# Designing an antibody Fv against a YdhG-like domain

The target was a YdhG-like domain-containing protein from unclassified Candidatus Saccharibacteria.

Target sequence: MHPLRPKVENIDEYLKLFPSDTQEKLEQIRTLIKESAPDTTETISYAIPCYKLGKKPVIYFAGYEKHVGIYPLPHNIDEAFEKELSSYVAGKGTLKFMLDQPLPIALIKKVILHKYAEAARNT

Starting Fv, numbered sequentially along each chain: VH: EVQLVESGGGLVQPGGSLRLSCAASGYDLEFSEVNWVRQAPGKGLEWVGRIIVIIGLTQYSGKFKGRFTISADTSKNTAYLQMNSLRAEDTAVYYCAREADDDTTALTVWGQGTLVTVSS VL: DIQMTQSPSSLSASVGDRVTITCRSSQSLESESGNNYLEWYQQKPGKAPKLLIYKASTLQSGVPSRFSGSGSGTDFTLTISSLQPEDFATYYCFQTYSPPYTFGQGTKVEIK

In silico complex, binder last:
């Protein structure tokens, strides 16, 4: 169940909605995207952070009470990659990372690079 | 080009159910949202609700008391409005509409509408 | 819920007249960044609504420049500077600041 959020217009405003622990995790994801997908631009889409390549959405992320989420799941991944992600998959299309655990940085970078490559091939 | 086409309207008895479809083309529904808006004959526009597909968030006007459910099927690039326990006052043209992907936050794309008539 | 009240409910005017329609919200529609999430739609009989103005004052691409929007906070105005025969329609304001989203009741513009 996703809570309703106030209207925000950029990621800095979005981050202010959360406690500092959550802000830190969201900022880590933001930084990883900037490093891994440098041609993308950040925006807010549907009240959550989004990075786009041109007009094409590449990745969304959001904060919640006890976790952060990355959307959507990467497509056309091999079995080994799918297995690495399996404990983080929630629902139909969410990667869920609990706030009481460190983010798996290397895995998240791998997801970002895959999704960036998907978007670049389709442009 | 981006297009929305509603279907599934028709005549239904009070207490019945009906499922409307909103078929999207020219873009991926997964990365978008769909609003449902209705208009009773001779009356104004009324927002029914929306779905933000990527995060699975649905929001509704409280007027429908949980009788309506919005969903999406990304494999068919189609959104749905499931209407249950229909009443005469639900008689309306039902539109689906979406905001543009980029610079606007407003409903720039509308379908043609589909008529639902709830009559004894 | 945010209530939207339009005034007048209907009006008659001649081609060339300046027409003003107002919309009042029960709560401010202004974001922290100063944007007002108020839209104006035109609807002709038997047709889907058409976006005219978004963020209170931004003219949608392809909409004639005789249409303009103004206002902030709770009070908003749509102006048609020189009414044309094709402007015979019903006009709605719509807020997208906070769910549930809500339309005004509409203003029917009839041309004499």

All structures, and the effects of all sequence changes, were inferred by computation rather than measured.

## 1. H:S32R + L:P99L

This variant was predicted to be harmful. H:S32 had grazed target Y46, and L:P99 had grazed target L4 (H: and L: mark the binder's heavy and light chains, and unprefixed residues are the target's). Bulkier side chains may have fitted poorly, but the calculation found no reliable binding arrangement to inspect. The starting design remained the baseline, the best design so far.

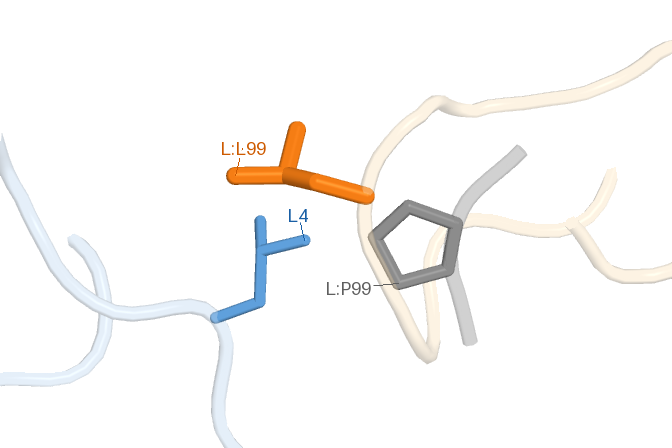
L:P99L near target L4, with the old side chain in gray, the new one in orange and target residues in blue. Each close-up shows one of several predicted models, with close polar atoms joined by dashes; the text goes by what most predictions agree on, which may be fewer bonds.

## 2. H:T105Q + L:S31T

These replacements gave a predicted gain and were carried forward. L:T31 kept serine's hydrogen bond to E9 and added packing on K7 and E9, plausibly through its extra methyl group. H:Q105, like the threonine before it, only brushed K7. The binder also shifted, gaining a hydrogen bond from L:T96 to K7 while H:F31 lost its packing on Y60 and P72, so neither replacement could take sole credit.

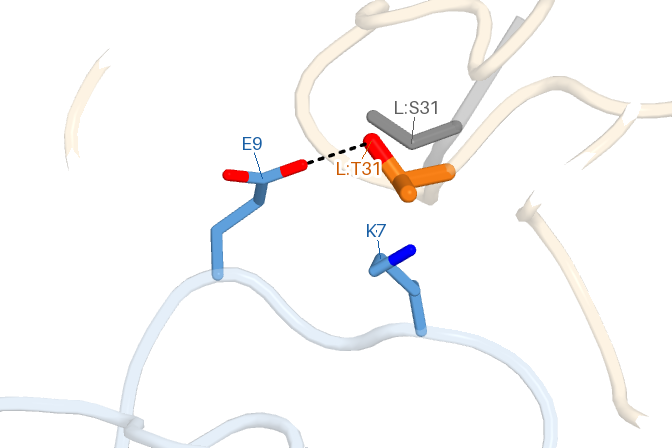
L:S31T beside target K7 and E9.

## 3. H:D102A + L:Y37Q

The calculation strongly disfavored this pair and yielded no dependable complex. H:D102 had no stable contact in the baseline, whereas L:Y37 lay against K7 and E9 and hydrogen-bonded to E9. Glutamine can form hydrogen bonds but lacks the broad ring, making this replacement the likelier cause.

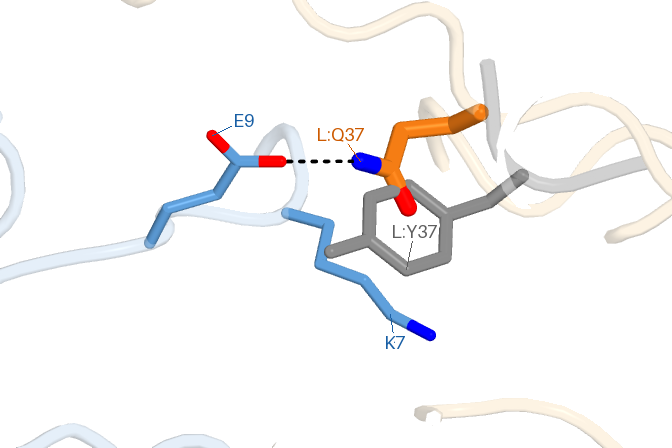
L:Y37Q with target K7 and E9.

## 4. H:I52T + H:I54K

A large predicted loss followed, leaving the binder's placement uncertain. In CDR-H2, H:I52 had rested on Y46 and H:I54 on Y60. A smaller polar residue and a charged one probably suited these aromatic surfaces less well than isoleucine.

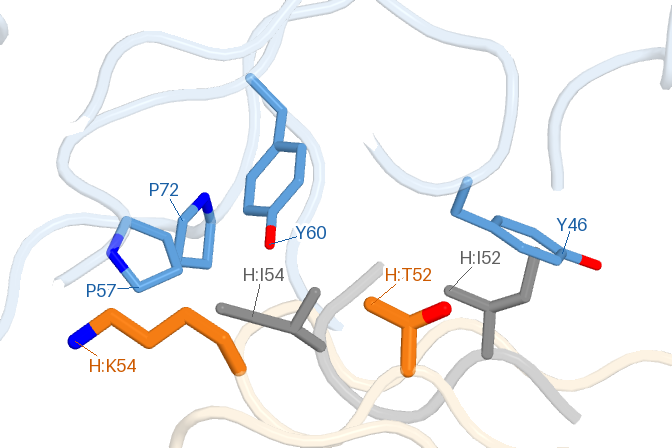
H:I52T and H:I54K with target Y46, P57, Y60 and P72.

## 5. L:N35P + L:P99V

This variant came out behind in the prediction. Proline at L:35 still touched E9 but could not supply asparagine's hydrogen bond, and nearby L:T31 lost its contacts with K7 and E9. L:V99 made less contact with L4 than proline had. A new salt bridge between L:K55 and E9 apparently did not compensate.

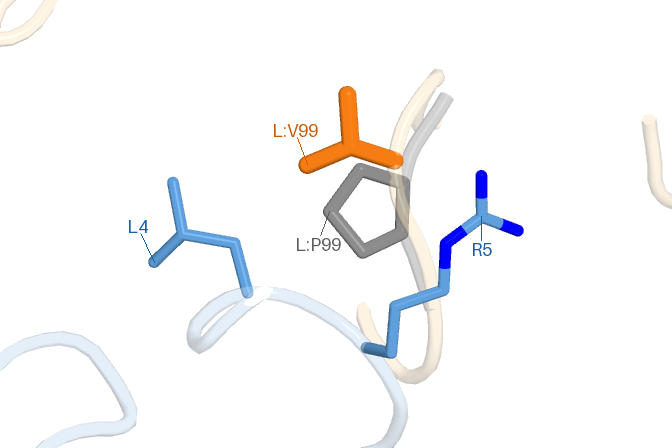
L:P99V near target L4 and R5.

## 6. L:N35H + L:Y37D

These replacements were predicted to weaken binding greatly. Both original residues had hydrogen-bonded to E9. In the repositioned complex, L:H35 had no lasting contact, L:D37 formed a salt bridge with R5 instead, and L:T31 lost its bond to E9. Putting a carboxylate near that glutamate may have helped displace CDR-L1.

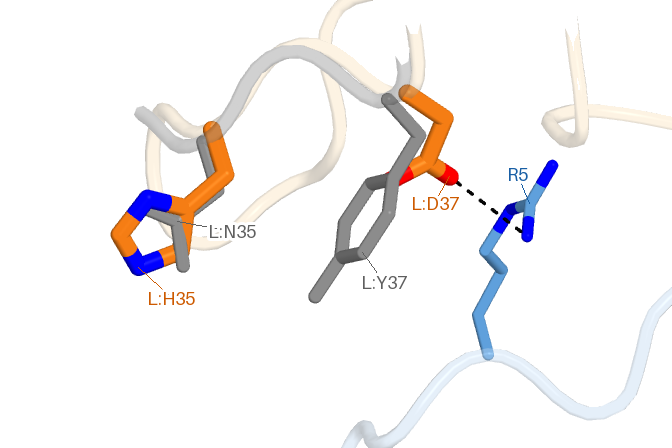
L:N35H and L:Y37D with target R5, showing the old binder laid onto the new pose.

## 7. H:I52M + L:Y97I

The prediction put this variant far behind. Methionine preserved the H:52 contact with Y46. L:I97 kept the backbone-to-backbone hydrogen bond with K7 but packed on K7 rather than P6, while L:T31 lost its packing on K7. Aromatic rings stack well on proline, so removing tyrosine may have mattered, although these modest changes did not fully explain so large a loss.

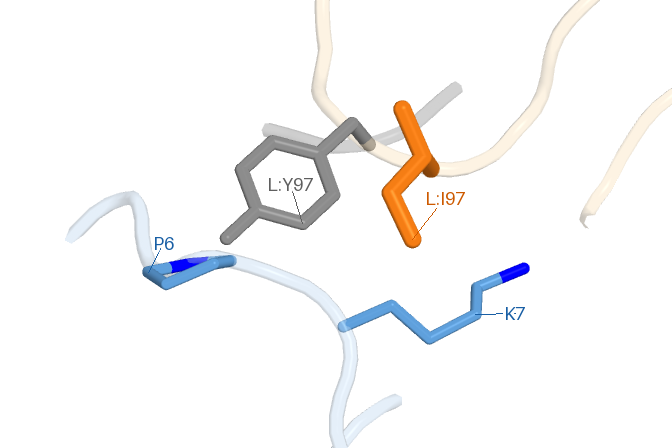
L:Y97I beside target P6 and K7.

## 8. H:F31L + L:Y37N

This combination was predicted to be very harmful, and no trustworthy complex emerged. H:F31 had packed on P57 and made a backbone hydrogen bond to Y46, a bond leucine could in principle keep. Asparagine at L:37 was probably too short to reproduce tyrosine's contacts with K7 and E9.

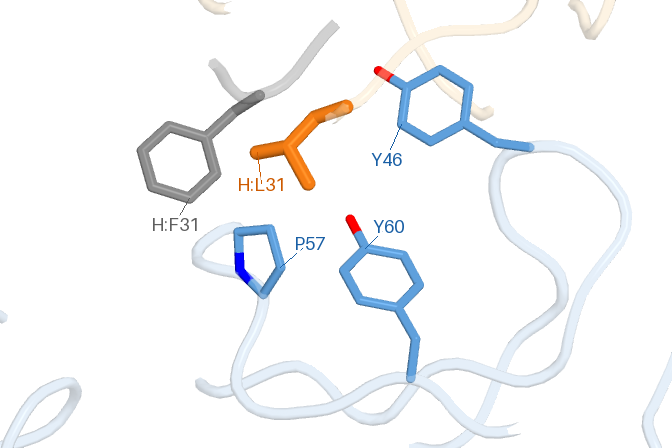
H:F31L with target Y46, P57 and Y60.

## 9. H:I52T + L:Y37E

The pair was heavily disfavored by the calculation, which could not place the binder with confidence. Threonine offered Y46 less nonpolar surface, while glutamate replaced a hydrogen-bond donor to E9 with a like charge. Every variant that removed L:Y37 suffered a large predicted loss, though each carried a second replacement.

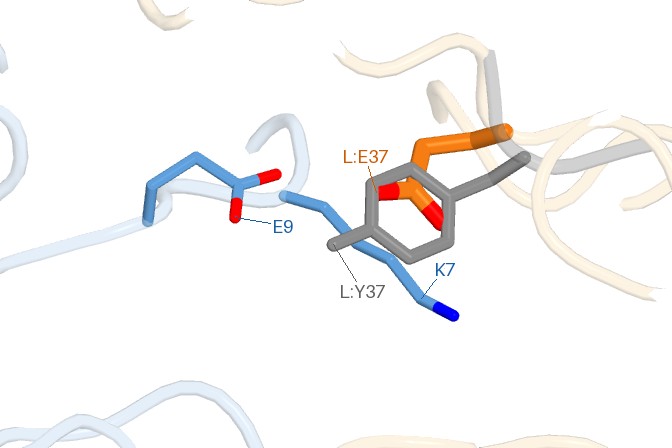
L:Y37E with target K7 and E9.

## 10. L:T31S + L:S33A

The outcome was a steep predicted loss. L:T31 had hydrogen-bonded to E9 and L:S33 to E13, but their replacements merely skimmed E13. L:T96 also lost its backbone bond to K7, although H:E99 gained a salt bridge there. Serine at L:31 had bonded to E9 in the starting design, which suggested that losing the L:S33 hydroxyl helped unsettle the loop.

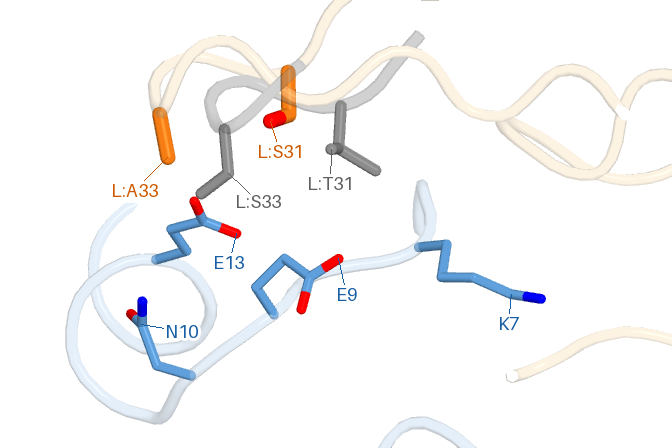
L:T31S and L:S33A with target K7, E9, N10 and E13.

## 11. H:I55M + L:S98Q

These replacements were predicted to be harmless, with no clear gain, and the baseline stood. The longer methionine reached I48 while retaining Y60 and Y71. L:Q98 packed on P6, as serine had. Both sites evidently had room for a longer side chain.

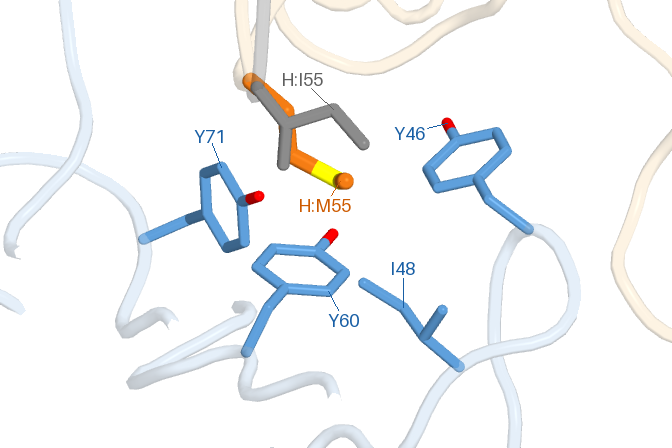
H:I55M among target Y46, I48, Y60 and Y71.

## 12. H:I54K + L:E30Q

This variant was predicted to weaken binding. Neither residue at L:30 touched the target consistently. H:K54 still lay against Y60, and L:P99 gained packing on R5, so the contacts alone did not explain the loss. One possibility was the cost of holding a charged, flexible side chain against a ring.

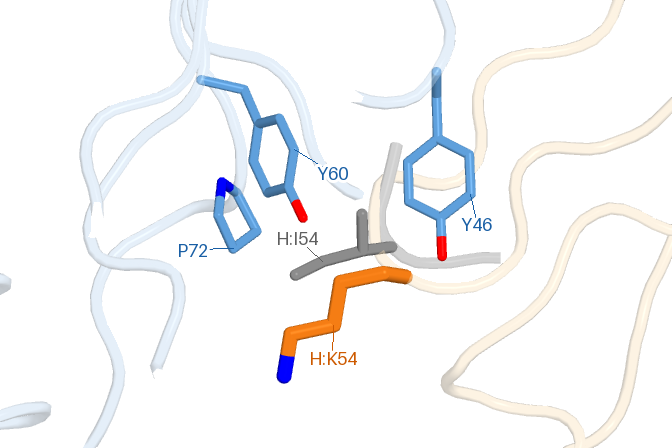
H:I54K with target Y46, Y60 and P72.

## 13. H:I55L + H:D102F

The prediction was essentially unchanged, and neither replacement was kept. Leucine at H:55 added Y46 and I48 to isoleucine's contacts with Y60 and Y71. H:F102 only grazed S45, where aspartate had lacked a steady partner. Either the broader packing added little, or the largely unengaged phenylalanine offset it.

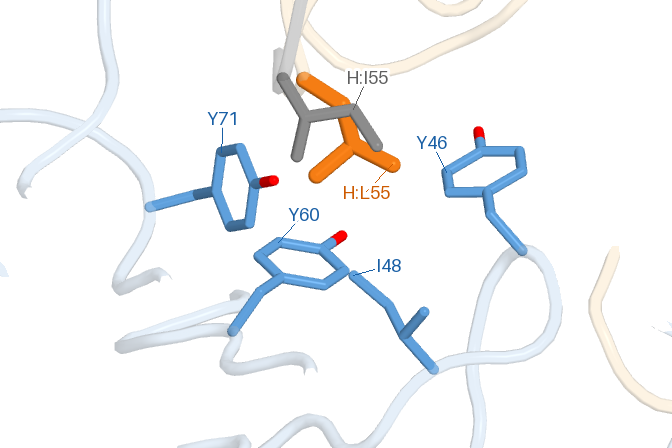
H:I55L among target Y46, I48, Y60 and Y71.

## 14. H:F31S + L:S98F

This pair was predicted to be helpful and entered the baseline. In CDR-L3, L:F98 covered L4, R5 and P6, whereas serine had reached only P6. H:S31 gave up phenylalanine's packing on P57 and its backbone bond to Y46, while H:D102 gained a hydrogen bond and packing with S45. The wider contact at L:98 plausibly helped, but its effect was not isolated.

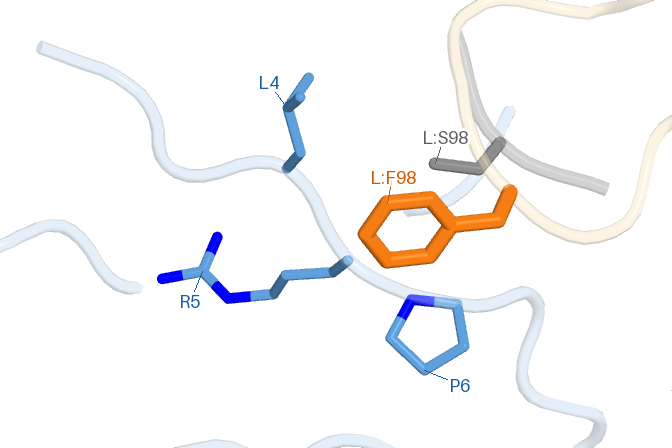
L:S98F against target L4, R5 and P6.

## 15. H:D102Y + L:E32Y

The calculation disfavored this variant. In the current baseline, H:D102 hydrogen-bonded to S45 and formed a salt bridge with K52, while L:E32 paired with K16 despite lying near the like-charged E13. The tyrosines packed on those same residues but lost the salt bridges and the S45 bond. Charge pairing seemed more valuable here than aromatic bulk.

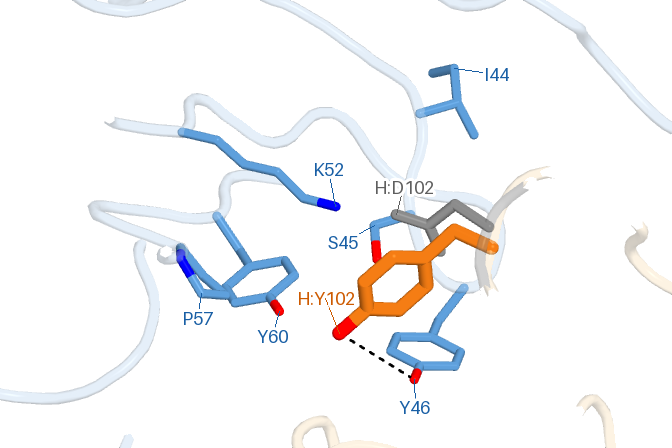
H:D102Y with target I44, S45, Y46, K52, P57 and Y60.

## 16. H:I55L + L:F98I

This variant came out ahead in the prediction and became the baseline. H:L55 added Y46 and Y60 to the contacts with I48 and Y71. L:I98 still covered L4, R5 and P6, so that packing did not require a ring. L:T96 regained a hydrogen bond to K7, though L:T31 and L:Y97 stopped packing on it. Because H:I55L had also appeared in a neutral variant, any benefit from it probably depended on the accompanying residues.

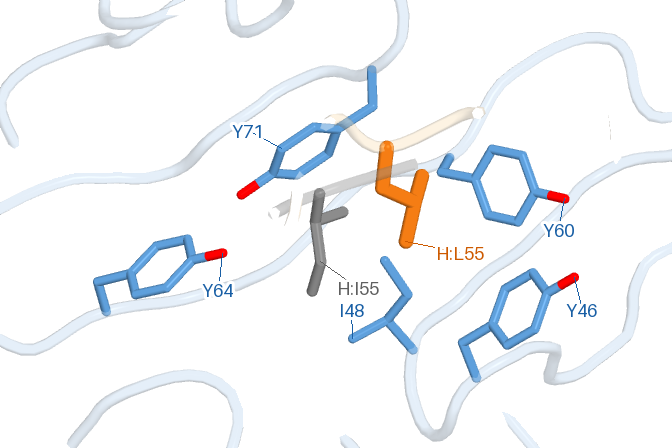
H:I55L with target Y46, I48, Y60, Y64 and Y71.

## 17. H:I54K + L:T96N

The result was a predicted loss, so the baseline stayed. Lysine again packed on Y60, and L:N96 kept the backbone bond to K7 but lost threonine's additional hydrogen bond. H:L55 left I48, and H:D101 took over the S45 bond from H:D102. All variants containing H:I54K fell behind, which cast suspicion on it, although it was never tested alone.

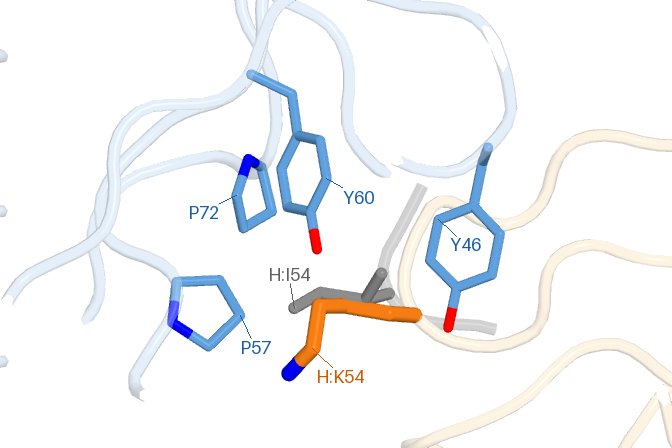
H:I54K with target Y46, P57, Y60 and P72.

## The final design and the target's preferences

Variant 16 was the best overall, with a confidently modelled interface and a large predicted gain over the start. It carried H:F31S + H:I55L + H:T105Q + L:S31T + L:S98I.

Final Fv: VH: EVQLVESGGGLVQPGGSLRLSCAASGYDLESSEVNWVRQAPGKGLEWVGRIIVILGLTQYSGKFKGRFTISADTSKNTAYLQMNSLRAEDTAVYYCAREADDDTQALTVWGQGTLVTVSS VL: DIQMTQSPSSLSASVGDRVTITCRSSQSLETESGNNYLEWYQQKPGKAPKLLIYKASTLQSGVPSRFSGSGSGTDFTLTISSLQPEDFATYYCFQTYIPPYTFGQGTKVEIK

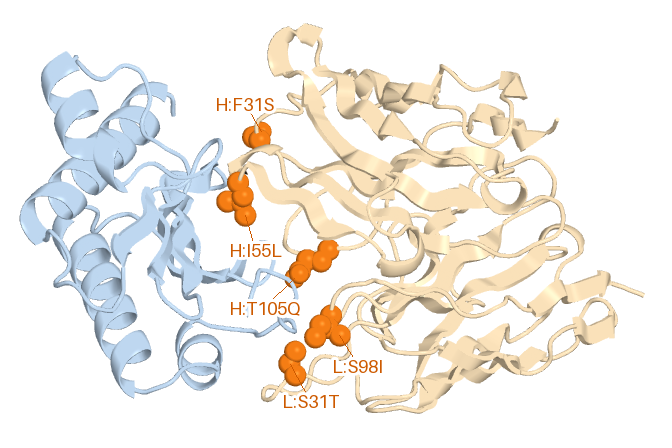
The whole final complex, with the target in pale blue, the binder in pale orange and side chains that differ from the start as orange spheres.

Since replacements always came in pairs, preferences at single positions remained inferences. Around target K7, E9 and E13, the predictions favored neutral hydrogen-bonding side chains: L:T31, L:S33, L:N35, L:T96 and especially L:Y37, which supplied both a ring and a hydroxyl. Along L4, R5 and P6, they favored L:Y97, a sizeable hydrophobic residue at L:98 and proline at L:99.

On the patch formed by Y46, I48, Y60 and Y71, the predictions favored branched nonpolar side chains: H:I52, H:I54 and H:L55. Acidic residues at H:102 and L:32 suited K52 and K16, respectively, while the ring at H:31 was dispensable.

The changes to avoid, according to the predictions, were removing L:Y37 or the other hydrogen-bond donors around E9 and E13, putting polar or charged residues at H:52 and H:54, and trading established salt bridges for aromatic packing.